Engineer: The target is the chemotaxis protein CheW from Saccharospirillaceae, and the starting design is a 91-residue minibinder.

Target sequence: MAKQLSTQAATAQPTLLPTLLLPMQASQLLVPNVAMAELVAHQLPQRPAQSLPEWIQGFVQWRGESVPLVLYENYLGKRRGAESNDLRIAIMNSISDQYKGRFYGILIQGIPRMQKITEEELVTLAGVPSSGTLFEVDTPLGPADLPDLEALEAALGQALP

Starting design: MPSVFQILIRQAYRQFIKFIRREEEEEEGGDDDEEERPEAEFFHEFFEEYFDIFREFARDGGFDPEEIRRLQRSKERFQREYRREREEREQ

The predicted pose of the binder on its target:
Amino acid sequence: MAKQLSTQAATAQPTLLPTLLLPMQASQLLVPNVAMAELVAHQLPQRPAQSLPEWIQGFVQWRGESVPLVLYENYLGKRRGAESNDLRIAIMNSISDQYKGRFYGILIQGIPRMQKITEEELVTLAGVPSSGTLFEVDTPLGPADLPDLEALEAALGQALP
Amino acid sequence: MPSVFQILIRQAYRQFIKFIRREEEEEEGGDDDEEERPEAEFFHEFFEEYFDIFREFARDGGFDPEEIRRLQRSKERFQREYRREREEREQ
Repeated sequence: MAKQLSTQAATAQPTLLPTLLLPMQASQLLVPNVAMAELVAHQLPQRPAQSLPEWIQGFVQWRGESVPLVLYENYLGKRRGAESNDLRIAIMNSISDQYKGRFYGILIQGIPRMQKITEEELVTLAGVPSSGTLFEVDTPLGPADLPDLEALEAALGQALP
Repeated sequence: MPSVFQILIRQAYRQFIKFIRREEEEEEGGDDDEEERPEAEFFHEFFEEYFDIFREFARDGGFDPEEIRRLQRSKERFQREYRREREEREQ
């Protein structure tokens, strides 16, 4: 935790960071809440004739835009199992300039949970995170992975020039 | 070495910076028939809360103070524009 004004500060209230836990098939993704623009119902993507990597399932229509739909587990090189009964698409705000679009979708297995987290409540788990994950952490609502969204967006940019 | 918490703050900061830069580009275009920007209401809802977080983080050396001053000017402009649009709808 960063020191607050040399530890003699009169106001020691912890910072509360608004976050979302995106439900995946075997894990949760922890992101700042502003990383998601909207939660929408599942939509069967359209797959164009051009070749796409397996982890880009196709494109969905959202507010008049064609948005790529990411199968995040496949992006990480993992196999995907059965889908939940409550599939949703998290429309993400791109965080970098490597992907030219403003938005991309991630297929998620239900409704994200909102939590405001203090630094003390966010505990880094031991071990070396897998490729594509910046950190594995524990939160009040369970363990989660902090995704490397910049790396994902770079891969999107390469796949969708 | 930054904590995971600080990394999340930087990700949120980059989201706001990117959003603000896009607002500036569209304002220069002067286009009045744009589709609704669905993220704008969400960013507006959380702008004050996140800005307080960014200011606190900047005081601890997390951001360049000039970046925070630029963000504050952009925030003030964005909030004025948002209020004006609401007033137009209510009139």

How does the binder sit?

Analyst: All structures and binding effects here are model predictions, not experimental findings. Two binder helices lie against the target. In the first, V4, F5, I7 and L8 cover a hydrophobic patch that includes target L17, L122, F135 and L146, while Q15 and K18 reach the stretch around target I95. In the second, P38 meets target W62 and R63, F42 and Y50 touch target V34, and I53 rests on target T15 and L17. Each variant is compared with the parent sequence, meaning the best design so far.

Engineer: What happens with F5Y, E39W and E56Y?

Analyst: The predicted effect is negative. Binder Y5 keeps most of its packing and hydrogen bonds to the backbone of target T15. However, W39 loses the salt bridge to target R102, and Y56 gives up a hydrogen bond to target T15. Those polar losses may outweigh the gain.

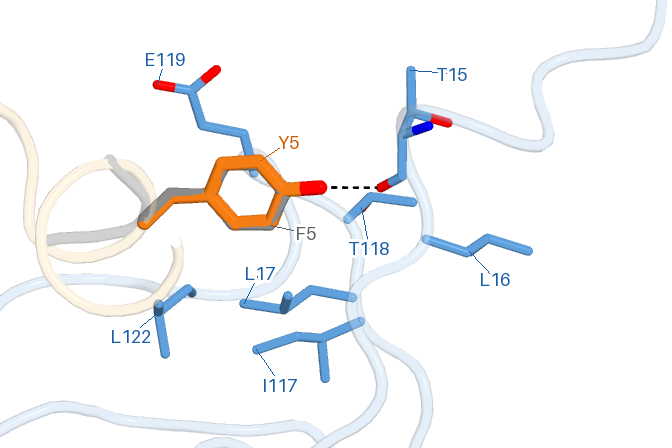
F5Y near target T15, L17 and L122, with the old side chain gray, the new one orange and target residues blue. Dashes in these pictures mark polar contacts in a single prediction; the text counts only contacts that most of the models share.

Engineer: How about L8W, K18S and E35L?

Analyst: The variant is about level by the score. Binder W8 trades target L30 and V31 for P18 and T19, and the short S18 loses lysine's bonds to target S94, S96 and D97. L35 removes a negative charge near target E65, which may compensate. The parent sequence stays.

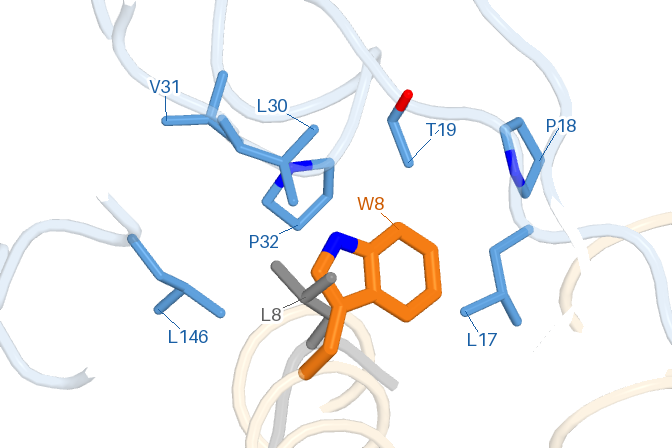
L8W among target L17, P18, T19, L30, V31 and P32.

Engineer: And F16M, E36L and I53T?

Analyst: That combination is far inferior by the score. Binder M16 leaves target V34, L36 cannot form the salt bridge to target R63, and the smaller, polar T53 only grazes target T15, where isoleucine covers both T15 and L17. Any of these losses could contribute.

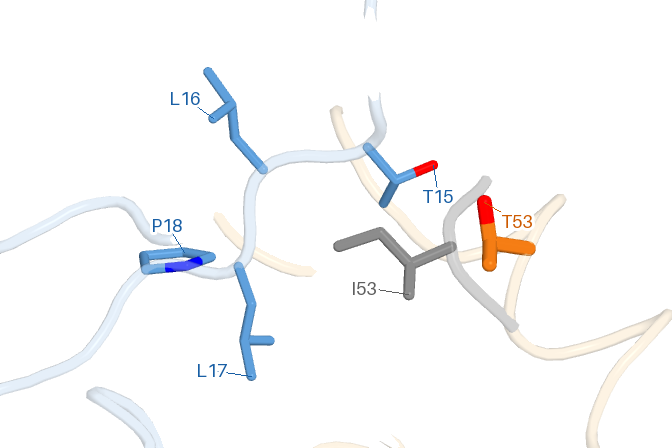
I53T beside target T15 and L17.

Engineer: What do V4A, I7T and P38F do?

Analyst: Their predicted effect is positive, and the variant becomes the parent sequence. Binder A4 keeps target L122 and F135 but loses V137, while T7 adds target L146 to its contact with F135. F38 retains target W62 and R63 and also reaches A37. An aromatic ring plausibly covers that surface better than proline, though no substitution is isolated.

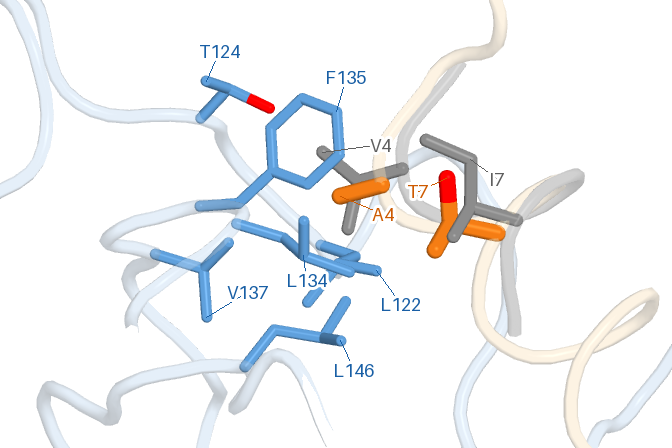
V4A and I7T near target L122, F135, V137 and L146.

Engineer: What about D33A alone?

Analyst: The predicted effect is neutral, so it is not kept. In the parent sequence, binder loop residue D33 forms a salt bridge with target R102, and alanine makes no lasting contact. That ion pair appears dispensable, perhaps because other binder acids lie nearby.

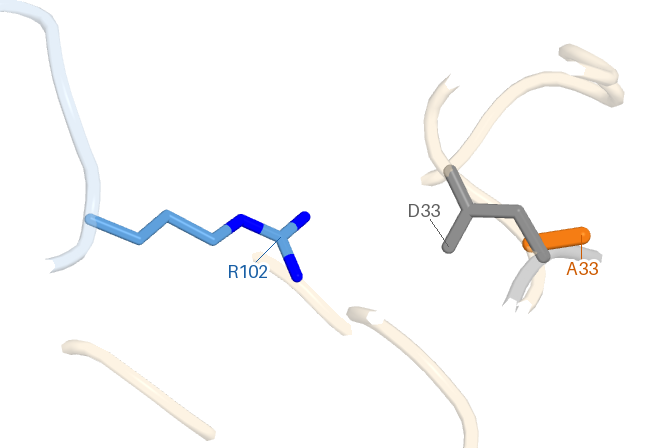
D33A with target R102.

Engineer: And Y13F, in the first helix?

Analyst: It is superior by the score and joins the parent sequence. Neither ring has a steady contact with the target, so direct contacts don't explain the gain. Elsewhere, binder E26 pairs with target R102 and binder E34 settles against target R63, so removing the hydroxyl may act indirectly.

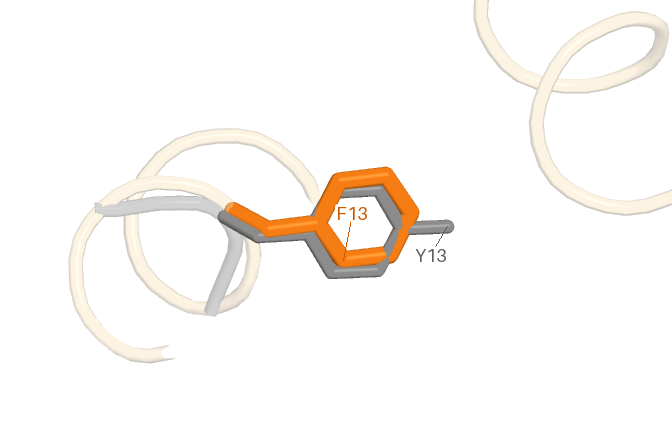
Y13F, with no target residue close enough to be drawn.

Engineer: What comes of E34D, E36P and Y50S?

Analyst: A strongly negative predicted effect. Binder D34 loses the salt bridge to target R63, and P36 loses the one to target R102, touching W62 instead. Binder Y50 lies against target P18 and V34 and hydrogen bonds to N33 and the P18 backbone, whereas serine merely brushes that area. Losing a ring that both packs and bonds is a likely contributor.

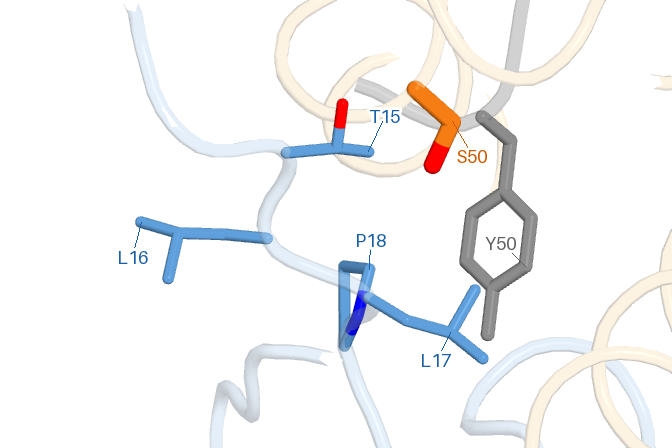
Y50S near target L17 and P18, with the old binder laid onto the new pose.

Engineer: How does F42S fare?

Analyst: It is inferior by the score. Binder F42, in the second helix, covers target V34, M36 and A37, and serine holds none of them. As this is the only substitution, it suggests that this hydrophobic surface needs a large nonpolar partner.

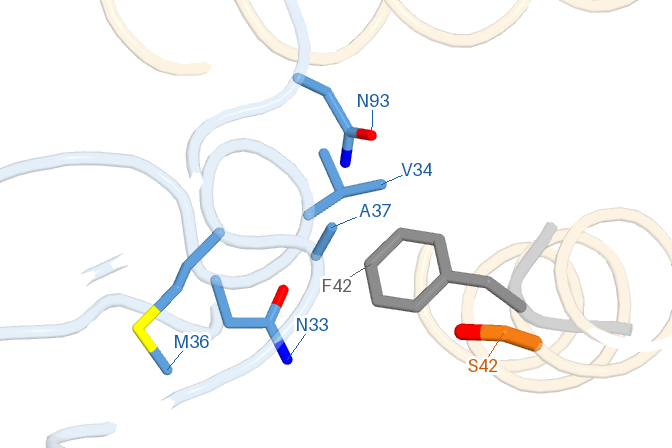
F42S facing target V34, M36 and A37.

Engineer: What about Q15L, R22T and E35T?

Analyst: By the score they amount to a tie, and the parent sequence stands. Binder L15 gives up a hydrogen bond to the backbone of target N93 but adds packing on A35. T35 replaces a like-charge approach to target E65 with a hydrogen bond. T22 removes a similar repulsion with target R102, but also the packing there. Gains and losses may cancel.

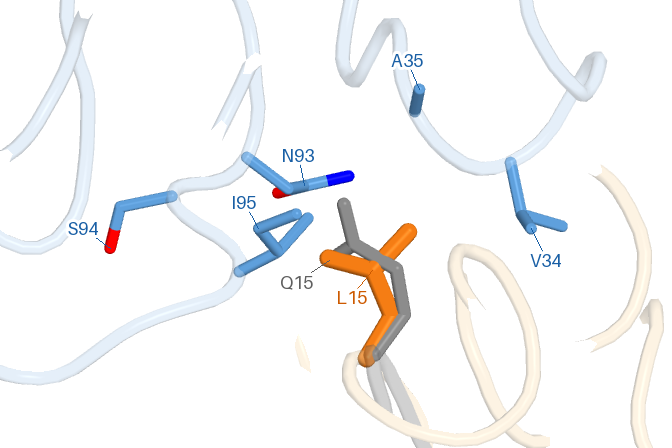
Q15L among target V34, A35, N93 and I95.

Engineer: And E35D, F38Y and I53A?

Analyst: The predicted effect is negative, and large. Binder D35 withdraws from target E65, R102 and F103. Y38 keeps target R63 but loses A37 and W62, and A53 scarcely reaches target T15 and L17. Both variants that shrink binder I53 fall steeply, which hints that its bulk matters, though each carries other substitutions.

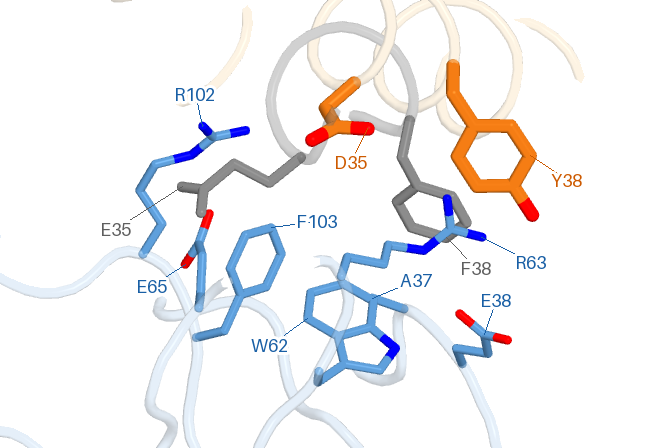
F38Y and E35D near target A37, W62, R63 and E65.

Engineer: How do Q15R, K18Q and E36D compare?

Analyst: Together they are inferior by the score. Binder R15 hydrogen bonds to target N93 but loses I95. Q18 still touches target I95 and S96 without lysine's hydrogen bonds, and D36 keeps the salt bridge to target R102. A charge beside hydrophobic target V34 may fit poorly, and binder F42 also slips off target M36 and A37.

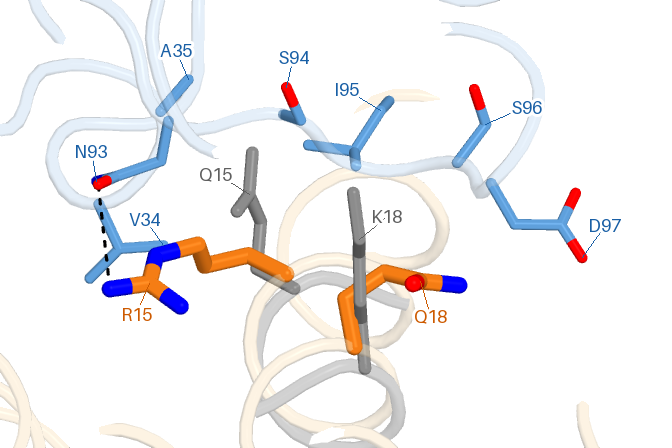
Q15R and K18Q near target V34, N93, I95 and S96.

Engineer: What follows from E35D, F38M and E56M?

Analyst: A negative predicted effect. Binder D35 forms a salt bridge with target R63 here, but M38 loses target A37 and W62, and M56 cannot keep the hydrogen bond to target T15. Both replacements for binder F38 leave that tryptophan, so phenylalanine may fit best, although both come with E35D.

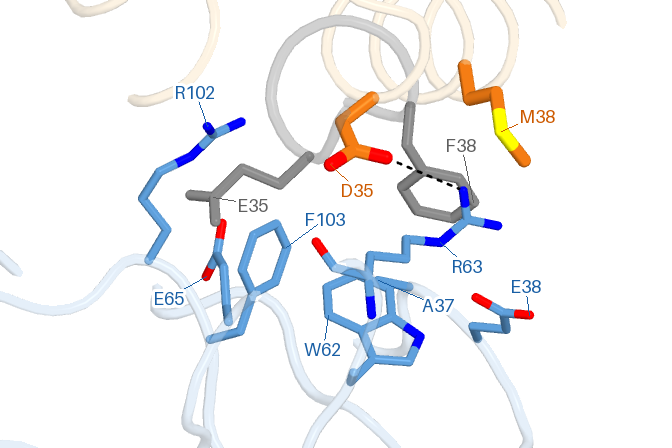
E35D and F38M near target A37, W62, R63 and E65.

Engineer: And Q11N, F42A and E49D?

Analyst: This variant is inferior by the score. Binder N11 settles on target I95, which glutamine only brushes, and D49 keeps the salt bridge to target K116 while adding contact with P18. A42 vacates target V34, M36 and A37, just as serine does, making the missing ring the likeliest cause.

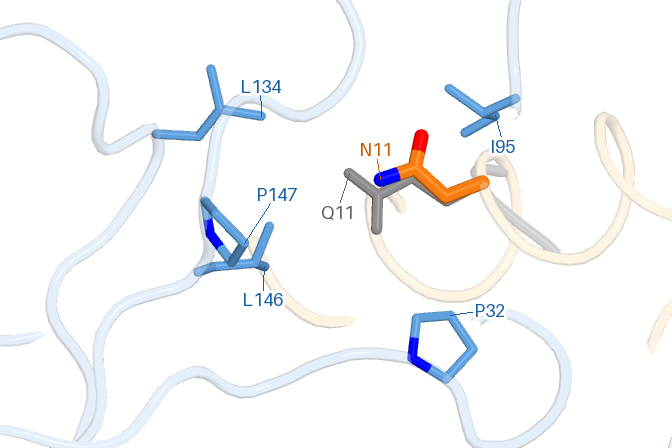
Q11N near target P32, I95 and P147.

Engineer: What about Q15L, E35T and E56R?

Analyst: The predicted effect is positive, and all three enter the parent sequence. Binder L15 again packs on target V34, A35, N93 and I95, and T35 hydrogen bonds to target E65. R56 exchanges the hydrogen bond to target T15 for one to the backbone of Q13.

Engineer: How does that square with the earlier variant containing Q15L and E35T?

Analyst: That one has R22T and lacks E56R. The difference could come from gaining binder R56, keeping binder R22, or both.

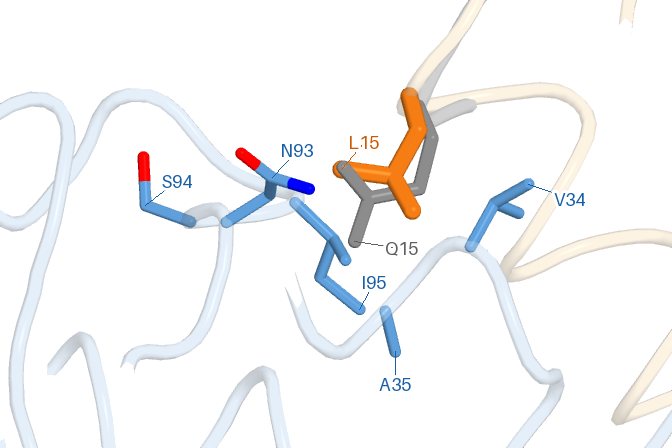
Q15L beside target V34, A35, N93 and I95.

Engineer: What does F46Y do?

Analyst: It leaves the score essentially unchanged and is not carried forward. Either ring at this second-helix position rests on target V34, and the added hydroxyl finds no hydrogen bond on the target, so it seems merely tolerated.

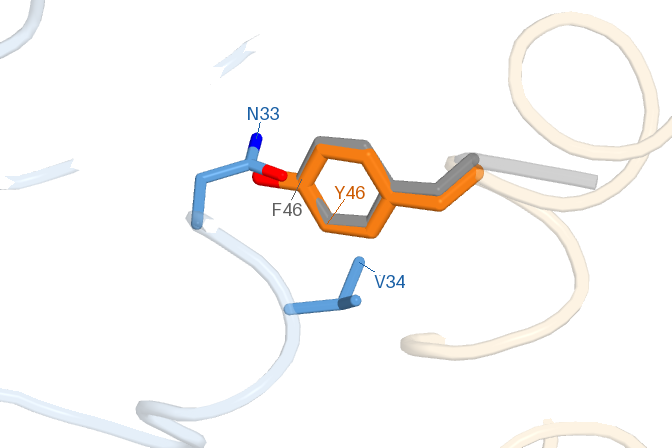
F46Y beside target N33 and V34.

Engineer: And E34D by itself?

Analyst: The predicted effect is neutral, so glutamate stays. The shorter binder D34 loses packing on target R63 but keeps the salt bridge. Although the parent sequence differs, this points toward Y50S or E36P as the source of the earlier steep drop.

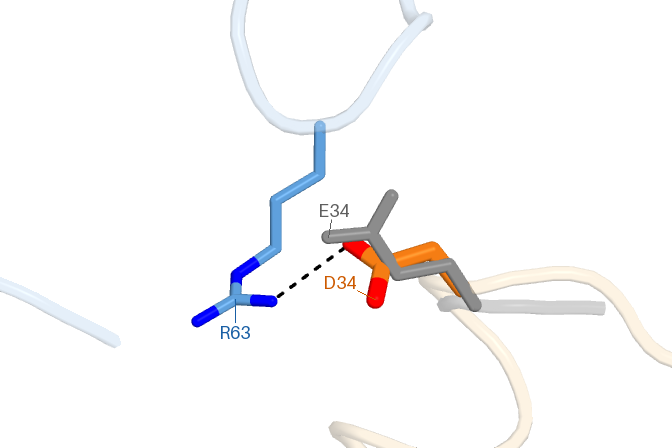
E34D with target R63.

Engineer: How about R14K?

Analyst: It is about even with the parent sequence by the score, and is not adopted. Binder K14 preserves the packing and salt bridge with target E150, losing arginine's hydrogen bond to the backbone of target I95. Either positive side chain appears adequate.

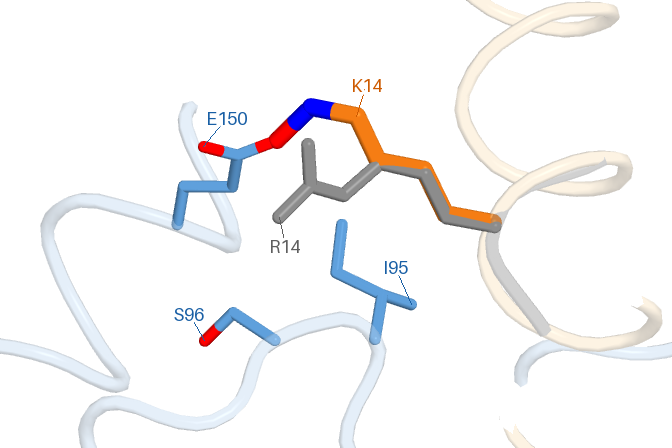
R14K near target I95 and E150.

Engineer: Which design comes out best overall?

Analyst: The one carrying V4A, I7T, Y13F, Q15L, E35T, P38F and E56R. It is far superior to the start by the score, and its predicted interface is confident.

Final design: MPSAFQTLIRQAFRLFIKFIRREEEEEEGGDDDETERFEAEFFHEFFEEYFDIFRRFARDGGFDPEEIRRLQRSKERFQREYRREREEREQ

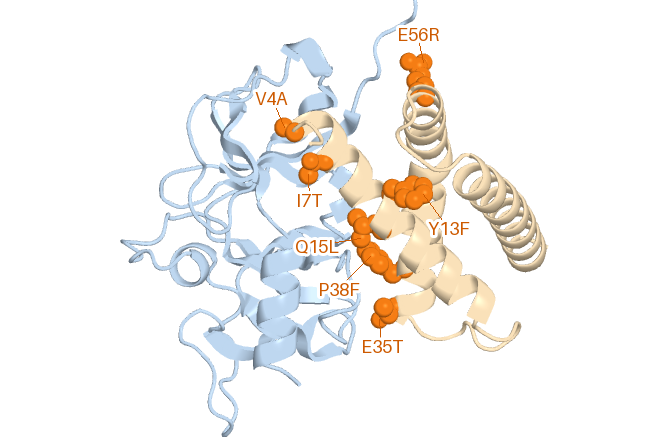
The whole final complex, with the target pale blue, the binder pale orange and side chains that differ from the start as orange spheres.

Engineer: So what does this target want from a binder?

Analyst: The predictions favor nonpolar coverage from both helices. Binder F5 and L8 lie on the patch around target L17, with room for small residues at binder positions 4 and 7. The clearest requirement is a large hydrophobic group at binder position 42, over target V34, M36 and A37. With less certainty, because the substitutions come in groups, they favor binder F38 against target W62, Y50 at target P18 and N33, I53 on target L17, and L15 by target I95. Away from the interface, binder position 13 does better as phenylalanine than tyrosine.

Around that core, the favored design has a positive residue at binder position 14 for target E150, an acid at binder 34 for target R63, a neutral hydrogen-bonding residue at binder 35 for target E65, and binder R56 reaching target Q13. The predictions argue against small residues at binder position 42 and, more tentatively, against shrinking binder Y50 or I53 or replacing binder F38.